Biochemist: This site on the DUF4258 domain-containing protein from Actinoalloteichus mixes acidic and basic side chains with hydrophobic ones, including a tryptophan. How does a nanobody cover the oily parts without stranding a charge?

The target: MSVTEVVEQLRQAHALLTVAREATIVAEAAISEGREIFDHATTGSVWPQVPEIRRLGQEAGDDVRLAHNAMIQAQQIIDDYCHTIAGHSAAGPETTPGTTTGPTARPAETAPSSTVDMTSKESDATDHRTHYAEWIGERERAGVVIRPKNVTRMTRMPNGRIVWIEEKNPDGGQDHILDDDRIDEFRRMGVPEEDIMDLVFTALDRGTVVGYSGKDRPVYEVVFKGERRRVAITVMWTGIIIGAHPISRKRKLRTRLHRS

The starting nanobody: QVQLVESGGGLVQAGGSLRLSCAASGRTSRIKAAGWFRQAPGKEREFVAVVEWSVGGTDYAHSVKGRFTISRDNAKNTVYLQMNSLKPEDTAVYYCAVESSIGLDDITTYWGQGTQVTVSS

Predicted starting complex, target first:
Amino acid sequence: MSVTEVVEQLRQAHALLTVAREATIVAEAAISEGREIFDHATTGSVWPQVPEIRRLGQEAGDDVRLAHNAMIQAQQIIDDYCHTIAGHSAAGPETTPGTTTGPTARPAETAPSSTVDMTSKESDATDHRTHYAEWIGERERAGVVIRPKNVTRMTRMPNGRIVWIEEKNPDGGQDHILDDDRIDEFRRMGVPEEDIMDLVFTALDRGTVVGYSGKDRPVYEVVFKGERRRVAITVMWTGIIIGAHPISRKRKLRTRLHRS
Amino acid sequence: QVQLVESGGGLVQAGGSLRLSCAASGRTSRIKAAGWFRQAPGKEREFVAVVEWSVGGTDYAHSVKGRFTISRDNAKNTVYLQMNSLKPEDTAVYYCAVESSIGLDDITTYWGQGTQVTVSS
């Protein structure tokens, strides 16, 4: 089989993956809308299947997002391989910035916004962001994949571990923790939307692991705004935070990690 | 559920090399990362290396960086640890582990049974 024939077949596979990815976008939207309708219709219900149906809907949305991300990875692998054997990607016609004497790129219009508000949360924002560039550099030097433009919050835990959260991360993170279902869970437990990220990072900074939820998800307990709060927080081995949800103080928790 | 089977351990002289393998089976489509950990007698289990399953980013404990290389073969659901320039201090039971998604924001860890690596002087 010639290089040209291999690349042609890989272009076909890549195109089919694009069609499949588009289908997952439609499916995710439908699942999300269906979950909202179900939640609204069952507000205040004591029907014992309501929590199970909500869980299954969450899992369906998660599975579709995982499938979408797997197809992105497959397309990247195909592109890399095609580039290796033929010098171009399988994504379709190559768009090359030619040798143009065109106009210079416009500079970014991001003007630094200076806010001089003595009653604002200035001290929190300033302290948190002072170290981000340094911590991002430490993660990059360790070889960890981190997307600096997507980092919305970082900290160093007492044990020296750097943890951070990203928006637009395919494995979860800020967009998932702040989706409507999760915001509602926190609100029902007395944590308003604007406090969720502060609670998560406070728990990682000063909280104590008091047990485990699900298979191995650690549950942190911390005093937050005068209340003892429990939050399950999922941090991957690299330090990225991908999930959090509230835990009732009345829930019995497993106190040991599952071991094989 | 994911089952992990390690192989490739053994006895080797200082300065030598070994390659560990870990084959994953079961529900492997949700693996997000794979790693190696080790435990010497009388010590706590310690991190050695991790590889991100989809993008292939890696991280290493400082004590093994430059000597050990983690890699994976997603088609075979297998993770490898190439160990070069071995030292007696590398003597330990080596455990393969994976982080597997059980929901979008929910991860669990599966562990292998371990394989013994012994580095003689």

Structural biologist: Every structure and outcome here is a computed prediction, not a laboratory measurement. Numbering runs sequentially along each chain, without an antibody scheme. Each variant is compared with the template, the best design so far.

Biochemist: What about proline in place of the binder's Ala34, in CDR1, with valine in place of Asp106, in CDR3?

Structural biologist: The pair ranks lower. Ala34 only grazes the target's Trp237, while Asp106 forms a salt bridge with its Arg217. Valine cannot pair with that charge, and proline may strain the backbone, but the variant has no reliable pose and either could be responsible.

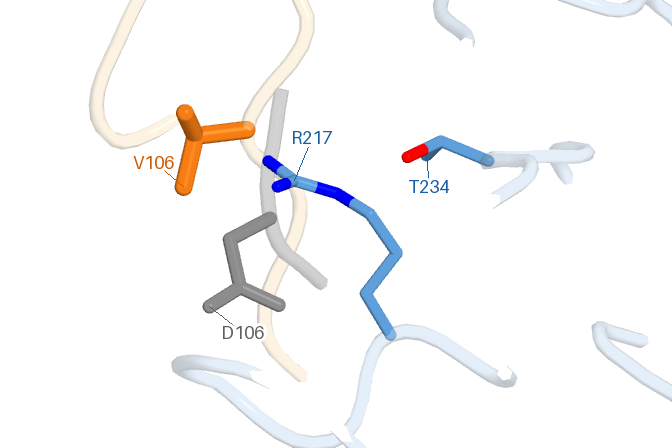
Valine in place of Asp106, with target Arg217 and Thr234; close-ups show old side chains in gray, new ones in orange and target residues in blue. The close-ups each come from a single predicted structure, whose polar contacts are dashed; only those that persist from model to model count as bonds in the text.

Biochemist: In CDR2, aspartate in place of Ser54 and phenylalanine in place of Gly57?

Structural biologist: That is predicted to be strongly deleterious. Ser54 has no lasting contact, and Gly57 brushes the target's Gly143 and Val145. A ring may not fit there, though without a dependable pose I cannot rule out the added charge.

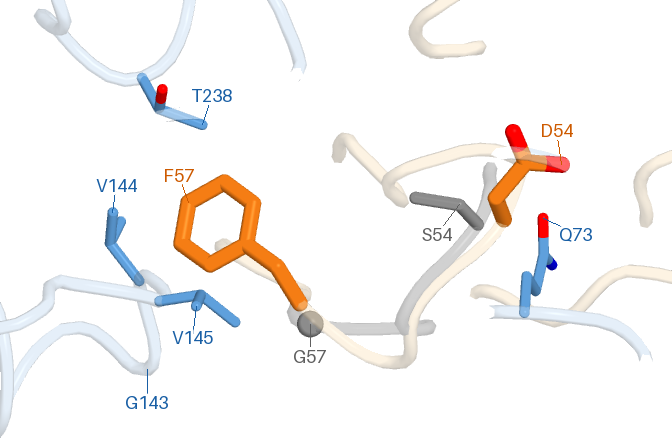
Aspartate at 54 and phenylalanine at 57, laid onto the earlier pose, with target Gly143, Val144 and Val145.

Biochemist: And serine in place of Thr109, in CDR3?

Structural biologist: It comes out ahead in the prediction and becomes the template. Both residues rest against the target's Trp237. The pose shifts, taking the binder's Arg45 away from the target's Arg259, while Asp106 loses packing on Arg217 but keeps the salt bridge. Relief of repulsion between Arg45 and Arg259 may explain the gain.

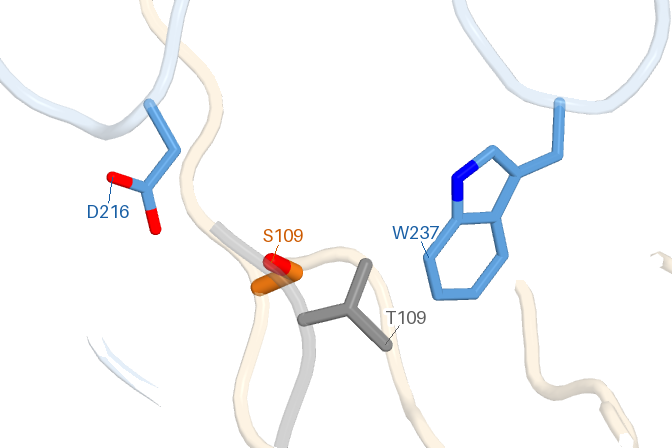
Serine in place of Thr109, with target Asp216 and Trp237.

Biochemist: Isoleucine in place of Ser54, plus proline in place of Leu104, in CDR3?

Structural biologist: The combination is predicted to be neutral, so the template stands. In a shifted pose, Ile54 reaches the target's Leu66. Leu104 lies against the target's Asp171, Gly172 and His176, whereas proline keeps only His176. The binder's Val50 gains packing, but its Arg27 loses a salt bridge and Asp105 a hydrogen bond, so gains and losses may cancel.

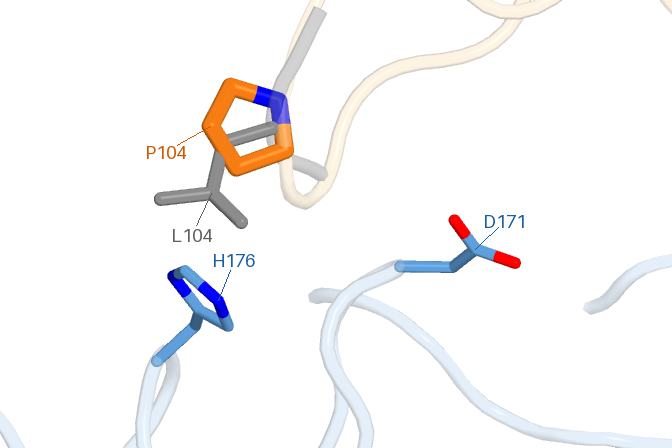
Proline in place of Leu104, with target Asp171 and His176, the old binder laid onto the new pose.

Biochemist: Within CDR3, phenylalanine in place of Glu99 and glutamate in place of Asp106?

Structural biologist: Together they are expected to reduce affinity sharply. Glu99 packs against the target's Met236 and Trp237 and hydrogen-bonds to the tryptophan's backbone and side chain, which phenylalanine cannot do. Glu106 keeps the charge that pairs with Arg217, but with a longer reach. No convincing pose emerges, and this variant cannot separate the two.

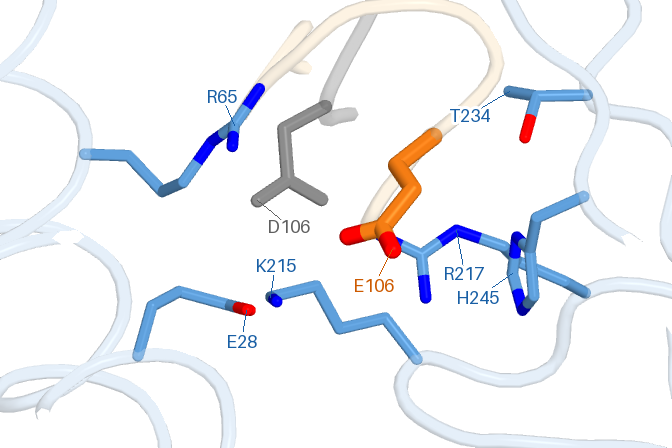
Glutamate in place of Asp106, laid onto the earlier pose, with target Arg65, Lys215 and Arg217.

Biochemist: What does isoleucine in place of Ser54 do alone?

Structural biologist: It ranks about level with the template, which stays. The pose moves, and isoleucine meets the target's Arg65 and His68 where serine had no steady partner. Those polar neighbors may offer little reward for a hydrophobic side chain.

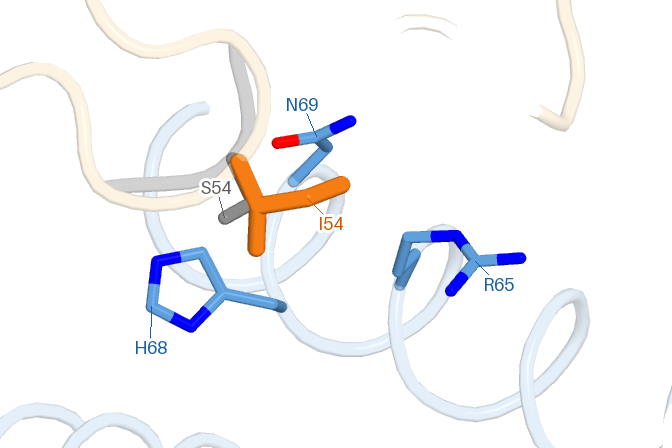
Isoleucine in place of Ser54, with target Arg65, His68 and Asn69, the old binder laid onto the new pose.

Biochemist: And tyrosine in place of Glu99?

Structural biologist: That ranks far lower, with no trustworthy pose. Tyrosine has a hydroxyl, but its bulky ring probably cannot reproduce the carboxylate's hydrogen bonds to the target's Trp237. This single mutation also suggests that phenylalanine here could have been enough to cause the earlier drop.

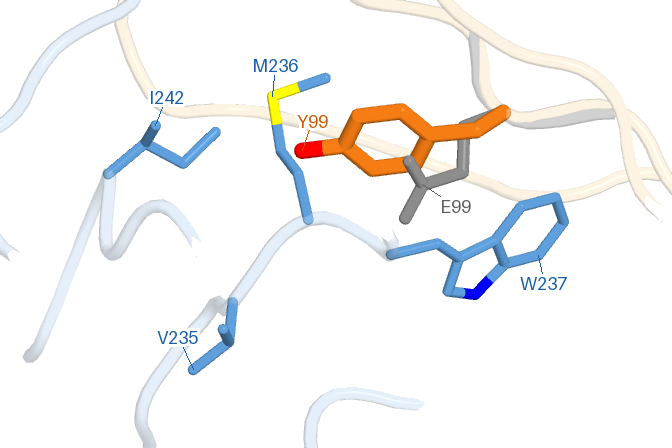
Tyrosine in place of Glu99, laid onto the earlier pose, with target Met236, Trp237 and Ile242.

Biochemist: Along CDR3, isoleucine in place of Thr108 with aspartate in place of Ser109?

Structural biologist: The variant comes out far behind in the prediction. The pose changes, yet position 108 still leans on the target's Lys215 and position 109 on Trp237. Asp109, however, sits near the target's Asp216. Repulsion between the carboxylates is a plausible cause, although isoleucine may contribute.

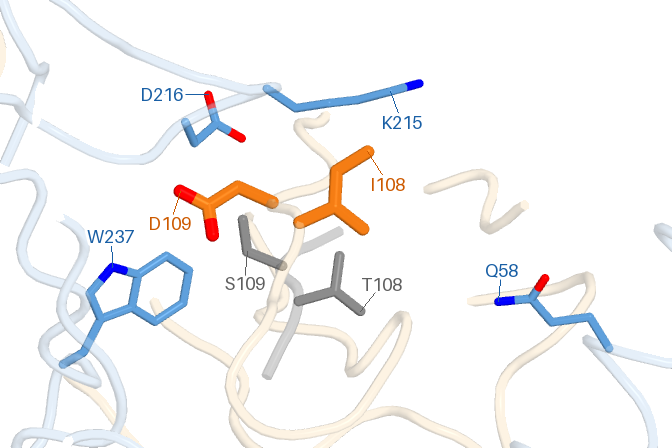
Isoleucine at 108 and aspartate at 109, with target Lys215, Asp216 and Trp237.

Biochemist: Suppose we have glycine in place of Thr108?

Structural biologist: Predicted affinity is about unchanged, and the template keeps threonine. Glycine gives up most of the contact with the target's Lys215. As the pose adjusts, the binder's Ser109 hydrogen-bonds to Lys215 and Asp216, and Tyr110 settles against Lys215, though Leu104 leaves Asp171. The neighbors seem to compensate.

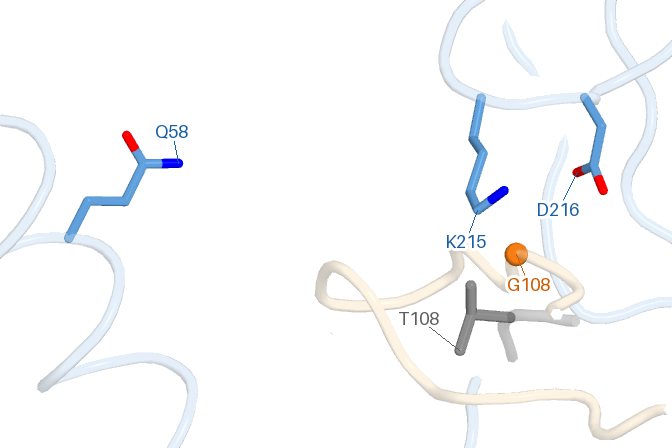
Glycine in place of Thr108, with target Gln58, Lys215 and Asp216.

Biochemist: Alanine in place of Glu52, in CDR2, with leucine in place of Thr108?

Structural biologist: This pair is predicted to be highly deleterious. Glu52 lies along the target's Val144, Val145 and Thr238 and hydrogen-bonds to the Val145 backbone. In the altered pose, alanine merely skims Thr238, while Leu108 retains contact with Lys215. The visible loss is at 52, but leucine could share the blame.

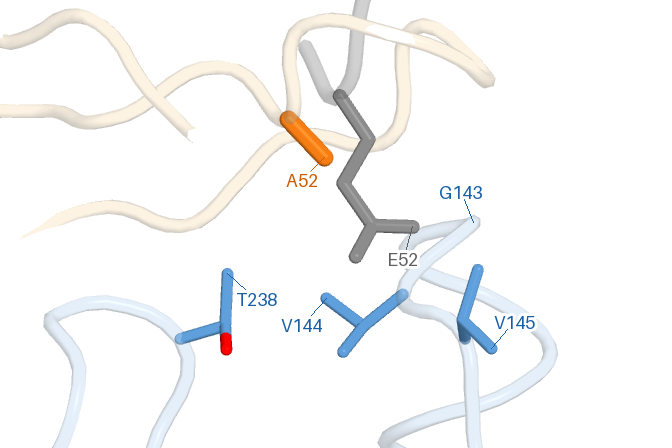
Alanine in place of Glu52, with target Val144, Val145 and Thr238.

Biochemist: Leucine in place of Ile107, in CDR3?

Structural biologist: The prediction is neutral, leaving the template as it is. Both isomers cover the target's Thr234, Met236 and Ile242, a largely hydrophobic patch that appears to accept either shape. With a shift in pose, the binder's Asp105 gains a backbone hydrogen bond to Thr234, and Arg27 loses its salt bridge to the target's Asp63.

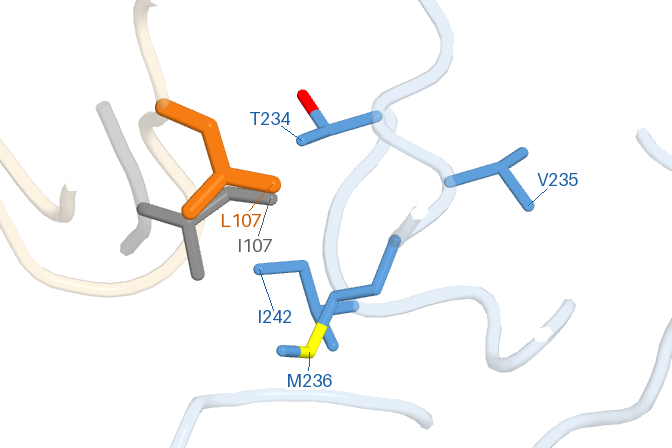
Leucine in place of Ile107, with target Thr234, Met236 and Ile242.

Biochemist: How about tyrosine in place of Ile107?

Structural biologist: Tyrosine is expected to reduce affinity. It keeps the target's Met236 and Ile242 but loses Thr234. Nearby, the binder's Leu104 comes away from Asp171, and Asp105 loses hydrogen bonds to the target's Asp171 and His176. I infer that the larger ring unsettles this stretch of CDR3.

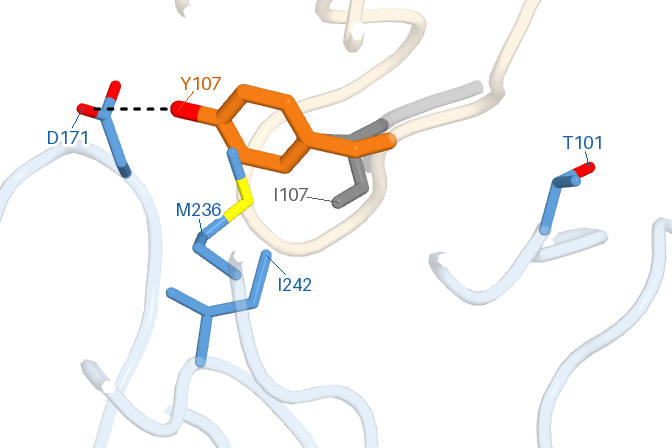
Tyrosine in place of Ile107, with target Asp171, Met236 and Ile242, the old binder laid onto the new pose.

Biochemist: Leucine in place of Glu52, together with arginine in place of Leu104?

Structural biologist: They fall far behind in the prediction, and the pose is uncertain. Leucine cannot make the glutamate's hydrogen bond to the target's Val145. Arginine brings bulk and charge to where Leu104 meets Asp171, Gly172 and His176. Either mutation might be costly.

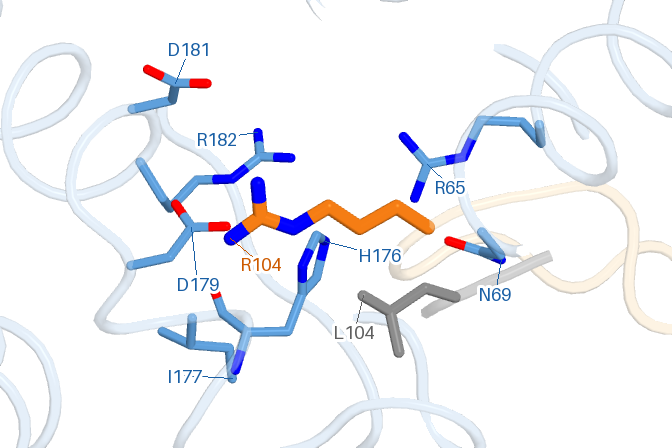
Arginine in place of Leu104, laid onto the earlier pose, with target Arg65, His176 and Arg182.

Biochemist: And just valine in place of Glu52?

Structural biologist: It ranks lower. Valine only brushes the target's Thr238, losing the packing on Val144 and Val145 and the backbone hydrogen bond. The pose slips, and the binder's Asp105 loses its salt bridge to Arg182. Glutamate's reach and polar tip seem to matter, which fits the alanine and leucine variants too.

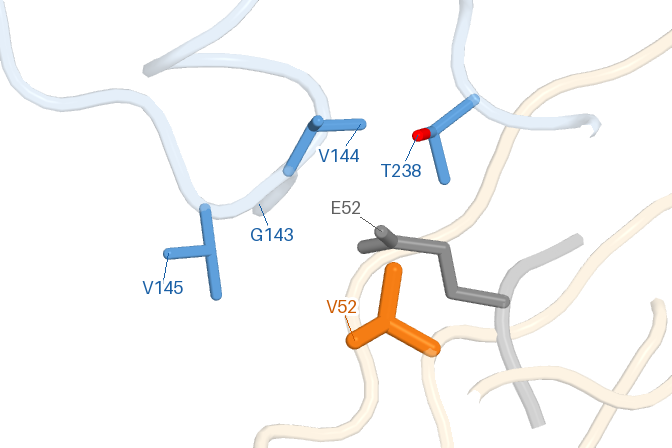
Valine in place of Glu52, with target Val144, Val145 and Thr238.

Biochemist: Threonine in place of Val55, in CDR2, with proline in place of Leu104?

Structural biologist: These are expected to enhance affinity, and both enter the template. Val55 rests on the target's Val145; threonine, similar in shape but bearing a hydroxyl, instead hydrogen-bonds to the Gly143 backbone. Pro104 keeps only His176. The binder's Ile102 gains the target's Leu66 and Asn69, while Asp105 trades bonds to His176 and Arg182 for one to Thr234. Proline's earlier pairing was neutral, which hints at threonine, but neither mutation appears alone.

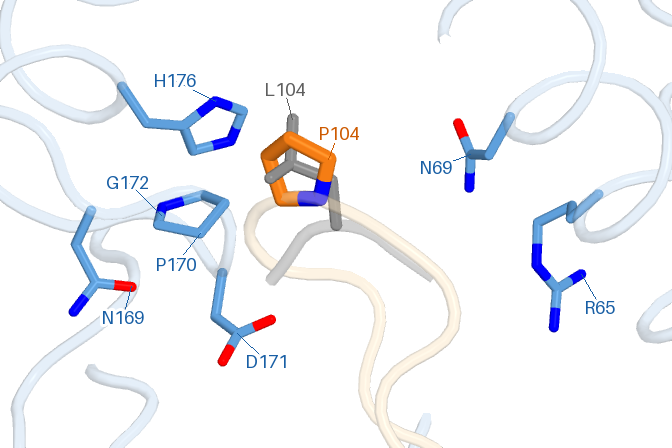
Proline in place of Leu104, with target Asp171, Gly172 and His176.

Biochemist: What about isoleucine in place of Ala34?

Structural biologist: It is predicted to be beneficial and joins the template. Like alanine, it hardly contacts the target's Trp237, so direct packing does not explain the gain. Elsewhere, the binder's Glu52 regains Thr238, Asp105 regains its hydrogen bond to His176, and Thr108 bonds to Gln58, while Pro104 leaves His176. The larger side chain may help position the loops.

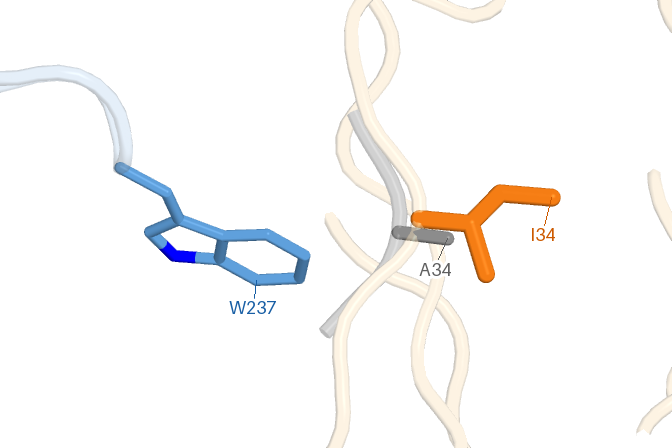
Isoleucine in place of Ala34, with target Trp237.

Biochemist: Which design is best overall?

Structural biologist: That last template, carrying Ile34, Thr55, Pro104 and Ser109. It ranks far higher than the start, and its predicted interface is confident.

Its sequence: QVQLVESGGGLVQAGGSLRLSCAASGRTSRIKAIGWFRQAPGKEREFVAVVEWSTGGTDYAHSVKGRFTISRDNAKNTVYLQMNSLKPEDTAVYYCAVESSIGPDDITSYWGQGTQVTVSS

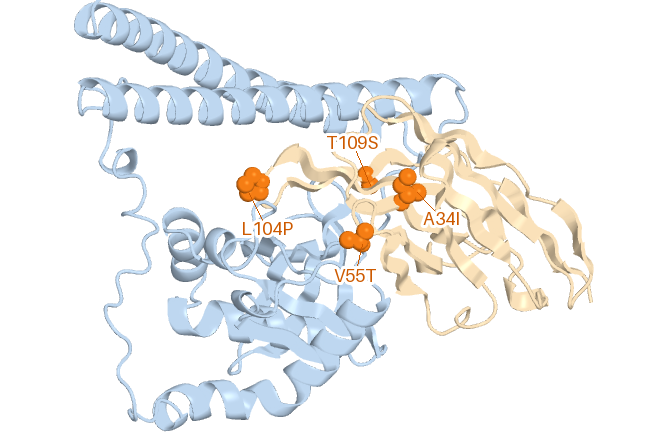
The final complex, with the target pale blue, the binder pale orange and side chains that differ from the start as orange spheres.

Biochemist: So what does this target want from a binder?

Structural biologist: The predictions favor surrounding its Trp237 with the binder's Phe37, Val50, Ala97, Glu99 and Ser109. They favor glutamates at 99 and 52, whose carboxylates can hydrogen-bond to the target, and an aliphatic residue at 107 against Met236 and Ile242. Isoleucine is preferred at 34, as is threonine at 55 paired with proline at 104. Positions 54 and 108 tolerate some change.

In the final model, charges also complement each other: the binder's Arg27 and Lys32 meet Asp63 and Asp171, its Asp59 and Asp105 meet Arg139 and Arg182, and its Asp106 meets Arg65 and Lys215. None of these binder residues is mutated alone.

The predictions argue against aromatic rings at 99 and 107 and hydrophobic replacements at 52. More tentatively, since the evidence comes from paired mutations, they disfavor bulk at 57 and an acid at 109, beside the target's Asp216.